Antibody Fv variants against ribosomal silencing factor RsfS

This site on the bacterial ribosomal silencing factor RsfS mixes aromatic and aliphatic side chains with acidic ones. A binder has to cover the nonpolar surface without stripping water from charged groups and leaving them unpartnered. All structures and binding outcomes described here were computed, and none was measured.

Target sequence: MQPDNLQQFIIQKIEDIKGKDIVTLDVRGKSSITDYMIICTGTSNRHVSSIADNIIEEAKKAGLLVLGSEGQADADWIVVDLDNVIVHVMQEESRQLYELEKLWG

Starting Fv: VH: EVQLVQSGAEVKKPGESLKISCKGSGYIFMYYRMGWVRQMPGKGLEWMGDIDVLKSKTTYSEKFKVQVTISADKSISTAYLQWSSLKASDTAMYYCARGSHLSPQKSKYRLEYWGQGTLVTVSS VL: DIVMTQTPLSLSVTPGQPASISCRSSQSLLDSDGINYLHWYLQKPGQSPQLLIYKASNRFSGVPDRFSGSGSGTDFTLKISRVEAEDVGVYYCSQSYQYPLTFGQGTKVEIK

A model of the two together, with the target as the first chain:
């Protein structure tokens, strides 16, 4: 899948579960682990989990490579590794504290 | 699979410096705290401190604050524990241990995966 | 510093029998979020510690269901429903309610 189509696909799956404040970052040349990052906000641990689960489920149905996910146990911040794109689903407090947009933007 | 591989055993004399390492793999290194835990021979576990790798911010147990330096190099997924001047009382097993995923509640993590340990022996 | 006190310090168990280890903290580990920041680790002979139970009652990945944790506030218990030979070692409780993180003294579990 082309990078833009993959990003749009993921953004739609976040929106389907009412994920908020979606930002895409091009991290080529800044990170060795991926090409793009998508960051979004969930309003609770349960909401963060729901967004992440939907991304994973729908990516698998679409035949996309899901390398893994991390952070589900606590769900303040879940990372979904889709190889060329890493998705960060974060509660507001986590997002403000770690400021990934500033780090990678 | 998550792995933490520590540098090999060290035999040192008092007053010497030492830097031991802990290399993480199988996870995104910068999204977790790395803690260091000391175990003196025949004794229990002592938390020494940790590093928030993403923010490069260290927290130390007061007991160890002036005795060691904790650092990390996220480009090679490696955390370090360092002494500028070893004492015989530093003879112990030293474990690195990866915290749970970073959260705003800084202390409120558990040590999910542990390195194999680095035995440091300091004797004259 | 929060002091963690384990009882007993040593435990000899017949294989297949239950075992119970108590952990008490010098102050409550129950945070305003309703979570107890109390964890259990096992250090098998010659090995690194491993996480068994986190947040008082949650089994970590790969931990058999014969291990269970309970308790709240200042009093916590680790139970092994049927002790197996591979369960020998030293069990530690630990708090992460606040810095510095602290451990109990350990409970050595042996098989008779």
């Amino acid at each position: 899948m082309q990078p833009d189509n993959l990003q749009q696909f993921i953004i739609q799956k976040i929106e389907d579960i009412k994920g908020k404040d979606i930002v895409t970052l091009d991290v080529r040349g800044k990170s060795s682990i991926t090409d793009y990052m998508i960051i979004c906000t969930g309003t609770s641990n349960r909401h963060v989990s729901s967004i992440a689960d939907n991304i994973i489920e729908e990516a698998k149905k679409a035949g996309l490579l899901v390398l893994g996910s991390e952070g589900q146990a606590d769900a303040d911040w879940i990372v979904v590794d889709l190889d060329n794109v890493i998705v960060h689903v974060m509660q507001e407090e986590s997002r403000q504290l770690y400021e990934l947009e500033k780090l990678w933007g | 699979e998550v792995q933490l591989v520590q540098s090999g055993a060290e035999v040192k004399k008092p007053g010497e410096s030492l830097k031991i390492s802990c290399k993480g793999s199988g996870y995104i290194f910068m999204y977790y705290r790395m803690g260091w835990v000391r175990q003196m021979p025949g004794k229990g576990l002592e938390w020494m401190g940790d590093i928030d790798v993403l923010k490069s911010k260290t927290t130390y147990s007061e007991k160890f604050k002036v005795q060691v330096t904790i650092s990390a190099d996220k480009s090679i997924s490696t955390a370090y524990l360092q002494w500028s001047s070893l004492k015989a009382s530093d003879t112990a097993m030293y474990y690195c241990a990866r915290g749970s995923h970073l959260s705003p509640q800084k202390s409120k993590y558990r040590l999910e995966y542990w390195g194999q340990g680095t035995l440091v022996t300091v004797s004259s | 510093d929060i002091v963690m006190t384990q009882t007993p310090l040593s435990l000899s168990v017949t294989p297949g029998q239950p075992a119970s280890i108590s952990c008490r903290s010098s102050q409550s580990l129950l945070d305003s979020d309703g979570i107890n920041y109390l964890h259990w680790y096992l250090q098998k002979p010659g090995q690194s510690p491993q996480l068994l139970i986190y947040k008082a009652s949650n089994r970590f990945s790969g931990v058999p269901d014969r291990f269970s944790g309970s308790g709240s506030g200042t009093d916590f218990t680790l139970k092994i429903s049927r002790v197996e030979a591979e369960d020998v070692g030293v069990y530690y409780c630990s708090q992460s309610y606040q810095y510095p993180l602290t451990f109990g003294q350990g409970t050595k579990v042996e098989i008779k």

Binder residues carry H: or L: for the heavy or light chain, and target residues have no prefix. Numbering runs sequentially along each chain, without an antibody scheme.

Consider H:I28L with H:Y31F, a CDR-H1 pair that was predicted to improve binding greatly over the start. H:Ile28 had only grazed the target, whereas H:Leu28 lay against Glu70 and Ile86 and made a backbone hydrogen bond to Glu70. H:Phe31 gave up the tyrosine's hydrogen bond to His88 and its Val79 contact, stayed against Trp77 and His88, and reached Ile33 and Trp104. Such nonpolar surroundings may suit a ring without a hydroxyl, but neither substitution could be credited alone. This variant became the current lead.

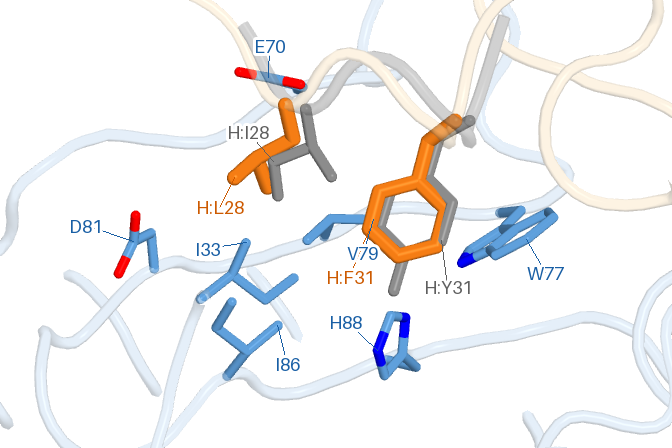
H:I28L and H:Y31F, with old side chains gray, new ones orange, and target residues including Ile33, Glu70, Trp77 and His88 blue. Only one of the repeated predictions is pictured each time, with dashes for its possible hydrogen bonds; some don't hold up in repeat predictions, and the text doesn't count them.

Relative to the current lead, H:Y32H made the modelled interaction stronger and was kept. This CDR-H1 position still touched Glu70 but no longer hydrogen-bonded to it. H:Leu28 traded its Glu70 contacts for Asp81, H:Leu54 reached Trp104, and H:Arg98 formed a salt bridge with Glu70. The smaller ring may have let the carboxylate pair with a charged partner.

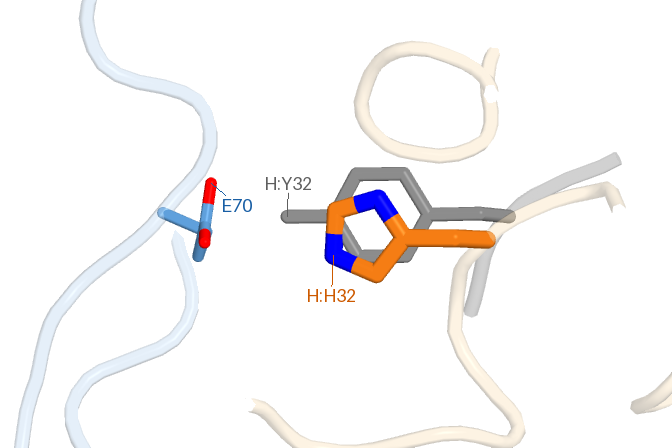
H:Y32H beside target Glu70.

Carrying H:S103T in CDR-H3, the binder was essentially unchanged in predicted binding. Both residues hydrogen-bonded to Tyr98 through the backbone, so the added methyl probably had little to contribute. Serine stayed.

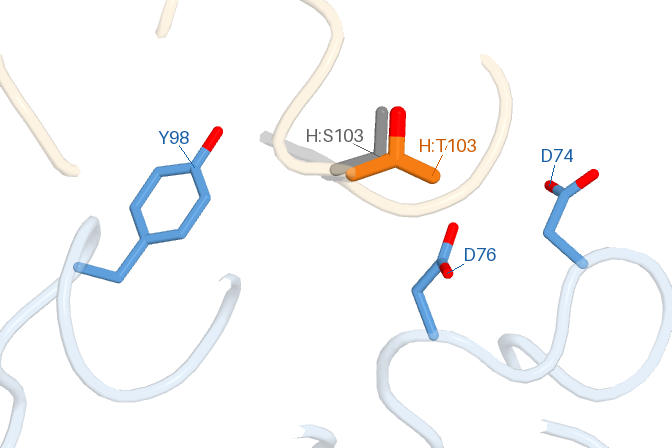
H:S103T with target Asp74, Asp76 and Tyr98.

H:H101I, also in CDR-H3, seemed to help computed binding and was carried forward. Isoleucine touched Glu70, Gly71, Trp77 and Val79, just as histidine had, while H:Leu54 lost Trp104. These contacts did not explain the gain, though an aliphatic side chain may match Trp77 and Val79 better than a polar ring.

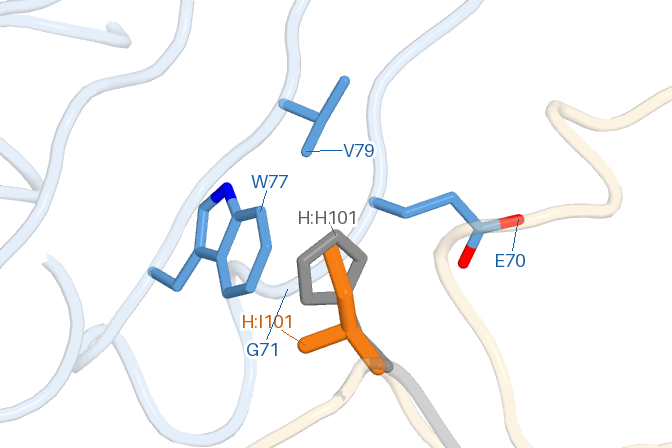
H:H101I among target Glu70, Gly71, Trp77 and Val79.

With H:L102K, predicted binding deteriorated sharply versus the current lead. In CDR-H3, H:Leu102 had rested against Trp77 and Tyr98, but lysine only brushed Asp76 and Tyr98, and the hydrogen bond from H:Asp52 to Tyr98 disappeared. The substitution apparently sacrificed nonpolar packing without earning a salt bridge, and leucine was retained.

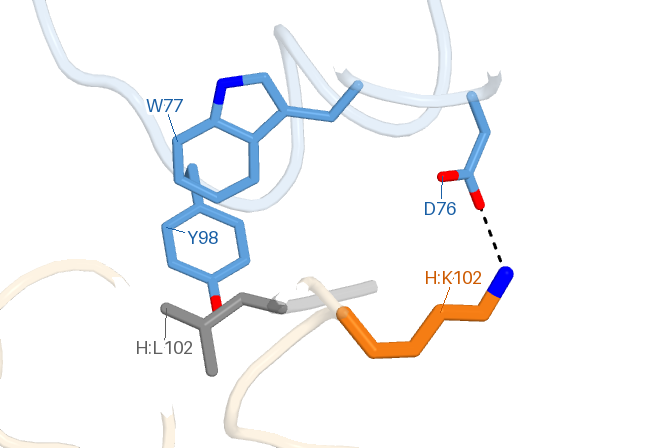
H:L102K near target Asp76, Trp77 and Tyr98.

In the H:L102I variant, the modelled association was much weaker than in the current lead. Isoleucine still met Trp77 and Tyr98, although H:Phe31 lost Ile33. That small change hardly accounted for the drop. Branching nearer the backbone may have spoiled the fit against the two rings. Leucine again stayed.

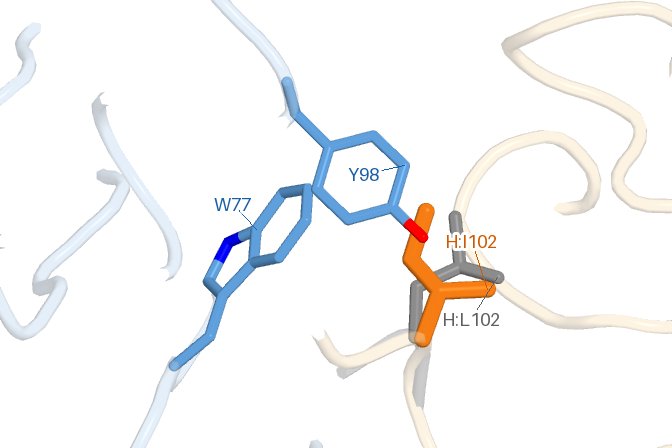
H:L102I against target Trp77 and Tyr98.

Consider the reversion H:H32Y, which was predicted to worsen binding. Tyrosine regained the hydrogen bond to Glu70 that histidine lacked, but H:Ile101 lost contact with Glu70 and Gly71. The larger ring may have disturbed neighbouring packing, and histidine was kept.

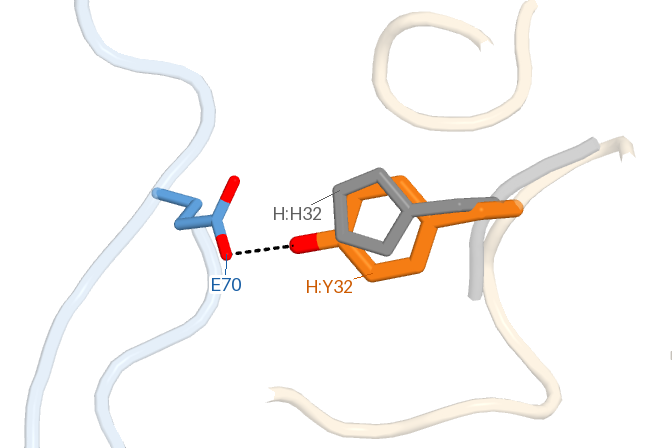
H:H32Y beside target Glu70.

Relative to the current lead, H:R98L made the computed interaction weaker and was set aside. At the base of CDR-H3, arginine had formed a salt bridge with Glu70, while leucine found no lasting contact. H:His32 also lost Glu70. New contacts from H:Leu28 to Glu70 and Val79 apparently could not make up for the missing charge pair.

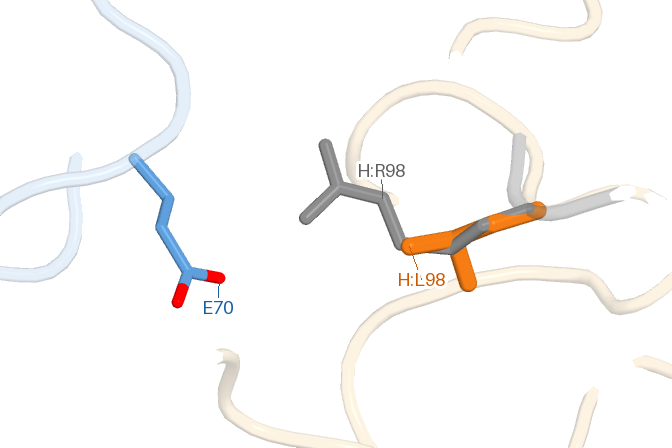
H:R98L with target Glu70.

Carrying H:Y27N in CDR-H1, the binder improved in predicted binding and became the current lead. Tyrosine had only skimmed Glu70, whereas asparagine met Ile33 and hydrogen-bonded to Asp81. H:Leu28 gained Ser69, Glu70 and Val79, although H:Ser103 lost its backbone bond to Tyr98. A small amide may have let the loop settle closer to the target's strands while giving the carboxylate a partner.

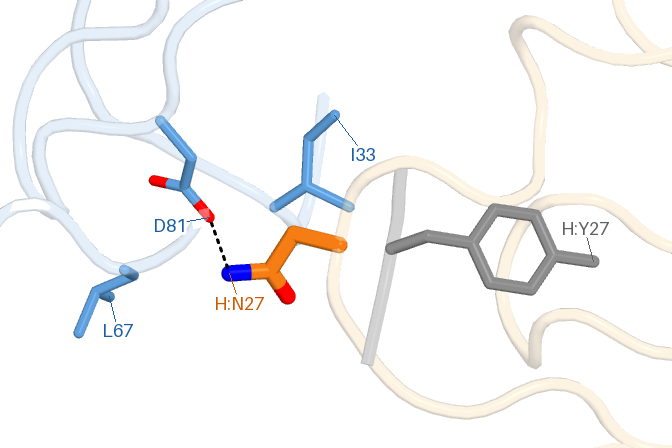
H:Y27N with target Ile33, Leu67 and Asp81, the old binder laid onto the new pose.

H:D52R in CDR-H2 seemed to hurt modelled binding badly and was not kept. Aspartate had hydrogen-bonded to Tyr98, which arginine scarcely contacted, and H:Pro104 lost Leu97. H:Lys55 and H:Ser103 gained hydrogen bonds to Tyr98, to no apparent avail. The tyrosine's hydroxyl probably favored a short acceptor here, a role arginine cannot fill.

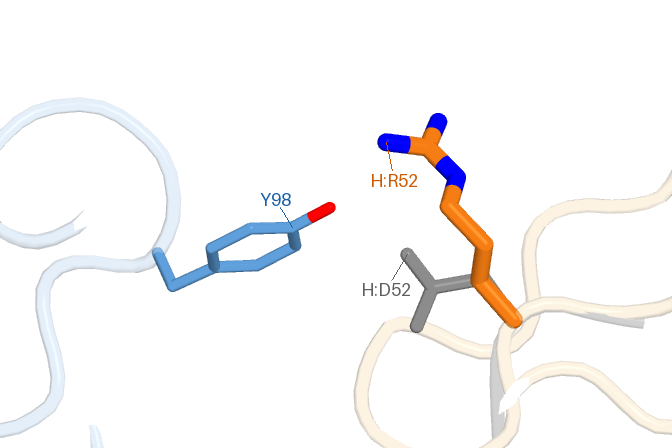
H:D52R near target Tyr98.

With H:R98K and H:L102I together, computed binding deteriorated versus the current lead. Lysine preserved the Glu70 salt bridge, and isoleucine still touched Trp77 and Tyr98. Hydrogen bonds appeared elsewhere, but H:Met30 lost Trp104, H:Phe31 lost Trp77 and H:Ile101 lost Glu70. Looser packing was a plausible cause, though this variant could not assign it to either substitution. Neither was adopted.

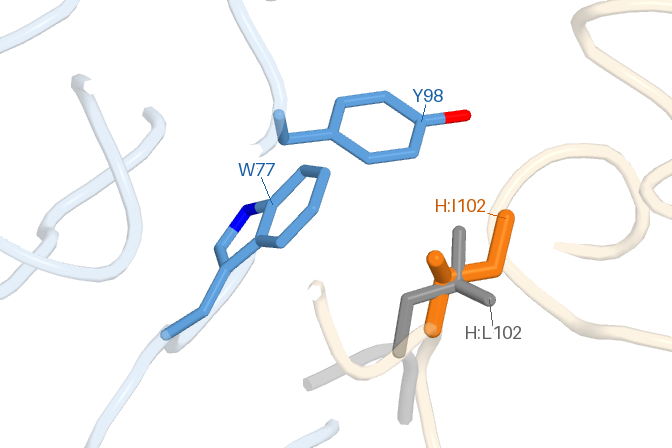
H:L102I from the paired variant, with target Trp77 and Tyr98.

In the H:F31N variant, predicted binding was far weaker than in the current lead. Phenylalanine had nestled among Ile33, Trp77, Val79, His88 and Trp104, while asparagine made only glancing contact with Trp77, Val79 and His88. H:Leu28 and H:Met30 also lost contacts. A small polar group presumably left this hydrophobic pocket underfilled, and phenylalanine stayed.

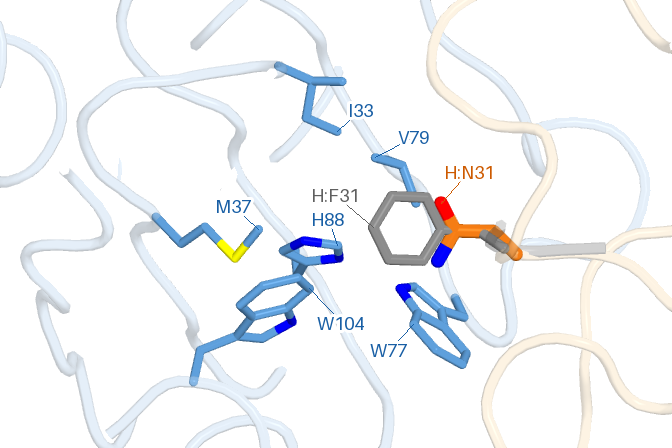
H:F31N among target Ile33, Met37, Trp77, Val79, His88 and Trp104.

Consider H:P104A in CDR-H3, which left modelled binding about where it was. Proline had lain along the helical residues Glu93, Ser94 and Leu97. Alanine kept Glu93 and made a backbone hydrogen bond to Ser94, perhaps offsetting the packing lost here and in CDR-H1. The current lead kept proline.

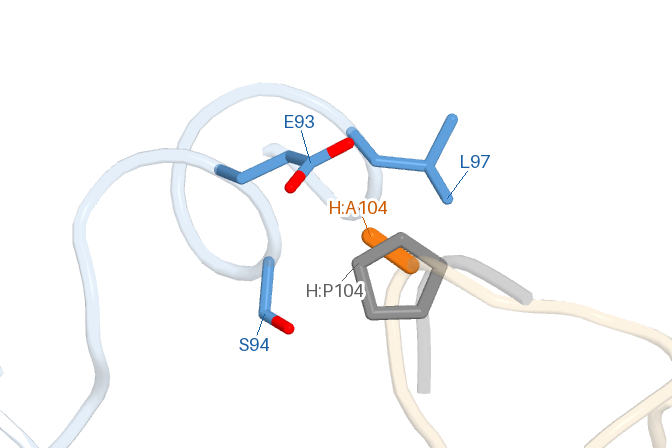
H:P104A beside target Glu93, Ser94 and Leu97.

Relative to the current lead, now containing H:Asn27, H:L102I alone made the predicted interaction weaker and was rejected. The Trp77 and Tyr98 contacts persisted, and a close approach of like charges between H:Glu112 and Glu70 even vanished, so the contacts did not explain the loss. Isoleucine was thus unfavorable without H:R98K, whose own effect remained unknown.

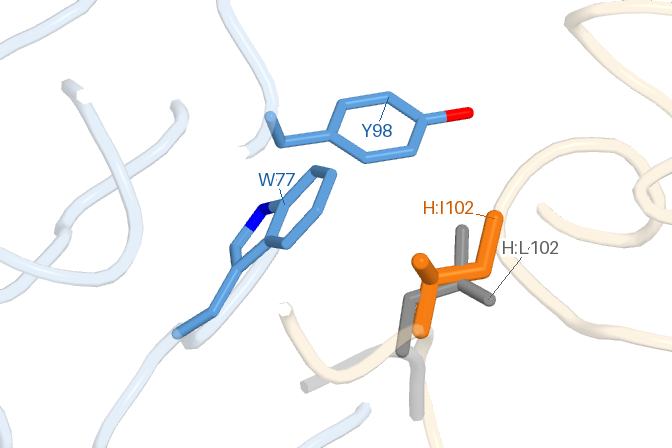
H:L102I with target Trp77 and Tyr98.

Carrying H:H32Y on that same background, the binder was severely impaired in computed binding. Tyrosine again added a hydrogen bond to Glu70, but H:Leu28 lost Ser69 and Asp81, and H:Phe31 lost Val79. As before, the bulkier residue seemed to gain its bond at its neighbours' expense, and histidine remained.

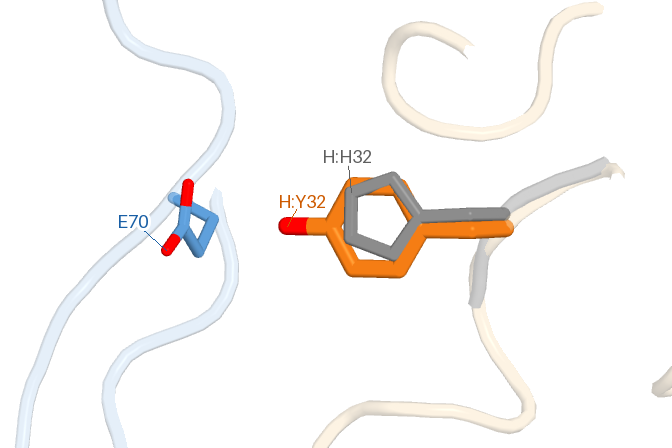
H:H32Y next to target Glu70.

The best design overall carried H:Y27N, H:I28L, H:Y31F, H:Y32H and H:H101I. It was predicted to bind far better than the start, and its interface was modelled with confidence.

Final Fv: VH: EVQLVQSGAEVKKPGESLKISCKGSGNLFMFHRMGWVRQMPGKGLEWMGDIDVLKSKTTYSEKFKVQVTISADKSISTAYLQWSSLKASDTAMYYCARGSILSPQKSKYRLEYWGQGTLVTVSS VL: DIVMTQTPLSLSVTPGQPASISCRSSQSLLDSDGINYLHWYLQKPGQSPQLLIYKASNRFSGVPDRFSGSGSGTDFTLKISRVEAEDVGVYYCSQSYQYPLTFGQGTKVEIK

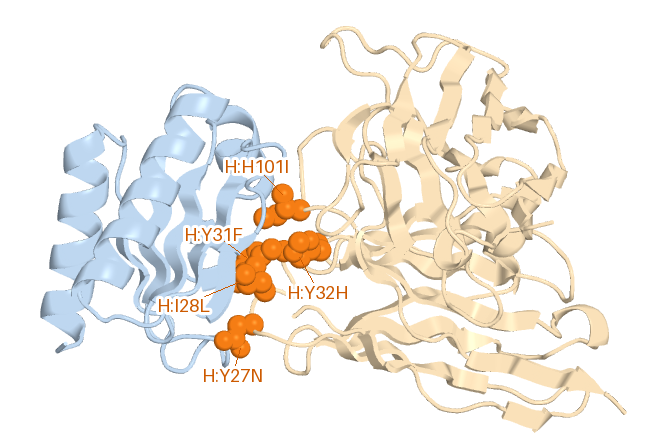
The whole final complex, with the target pale blue, the binder pale orange, and side chains that differ from the start as orange spheres.

The predictions favored a well-fitted nonpolar core around Trp77: phenylalanine at H:31, isoleucine at H:101 and specifically leucine at H:102, which also met Tyr98. Leucine at H:28 extended this packing, though its contribution was never isolated. Around the core they favored matched polar partners, namely H:Asn27 for Asp81, H:Asp52 for Tyr98, and H:Arg98 with H:His32 for Glu70. H:Arg110 and L:Lys55 paired with Asp74 but were never varied. Threonine at H:103 and alanine at H:104 were tolerated without gain.

The predictions argued against a small polar residue at H:31, lysine or isoleucine at H:102, reversing the charge at H:52, and removing it at H:98. They also consistently disfavored tyrosine at H:32, where an extra hydrogen bond appeared to be worth less than the surrounding fit.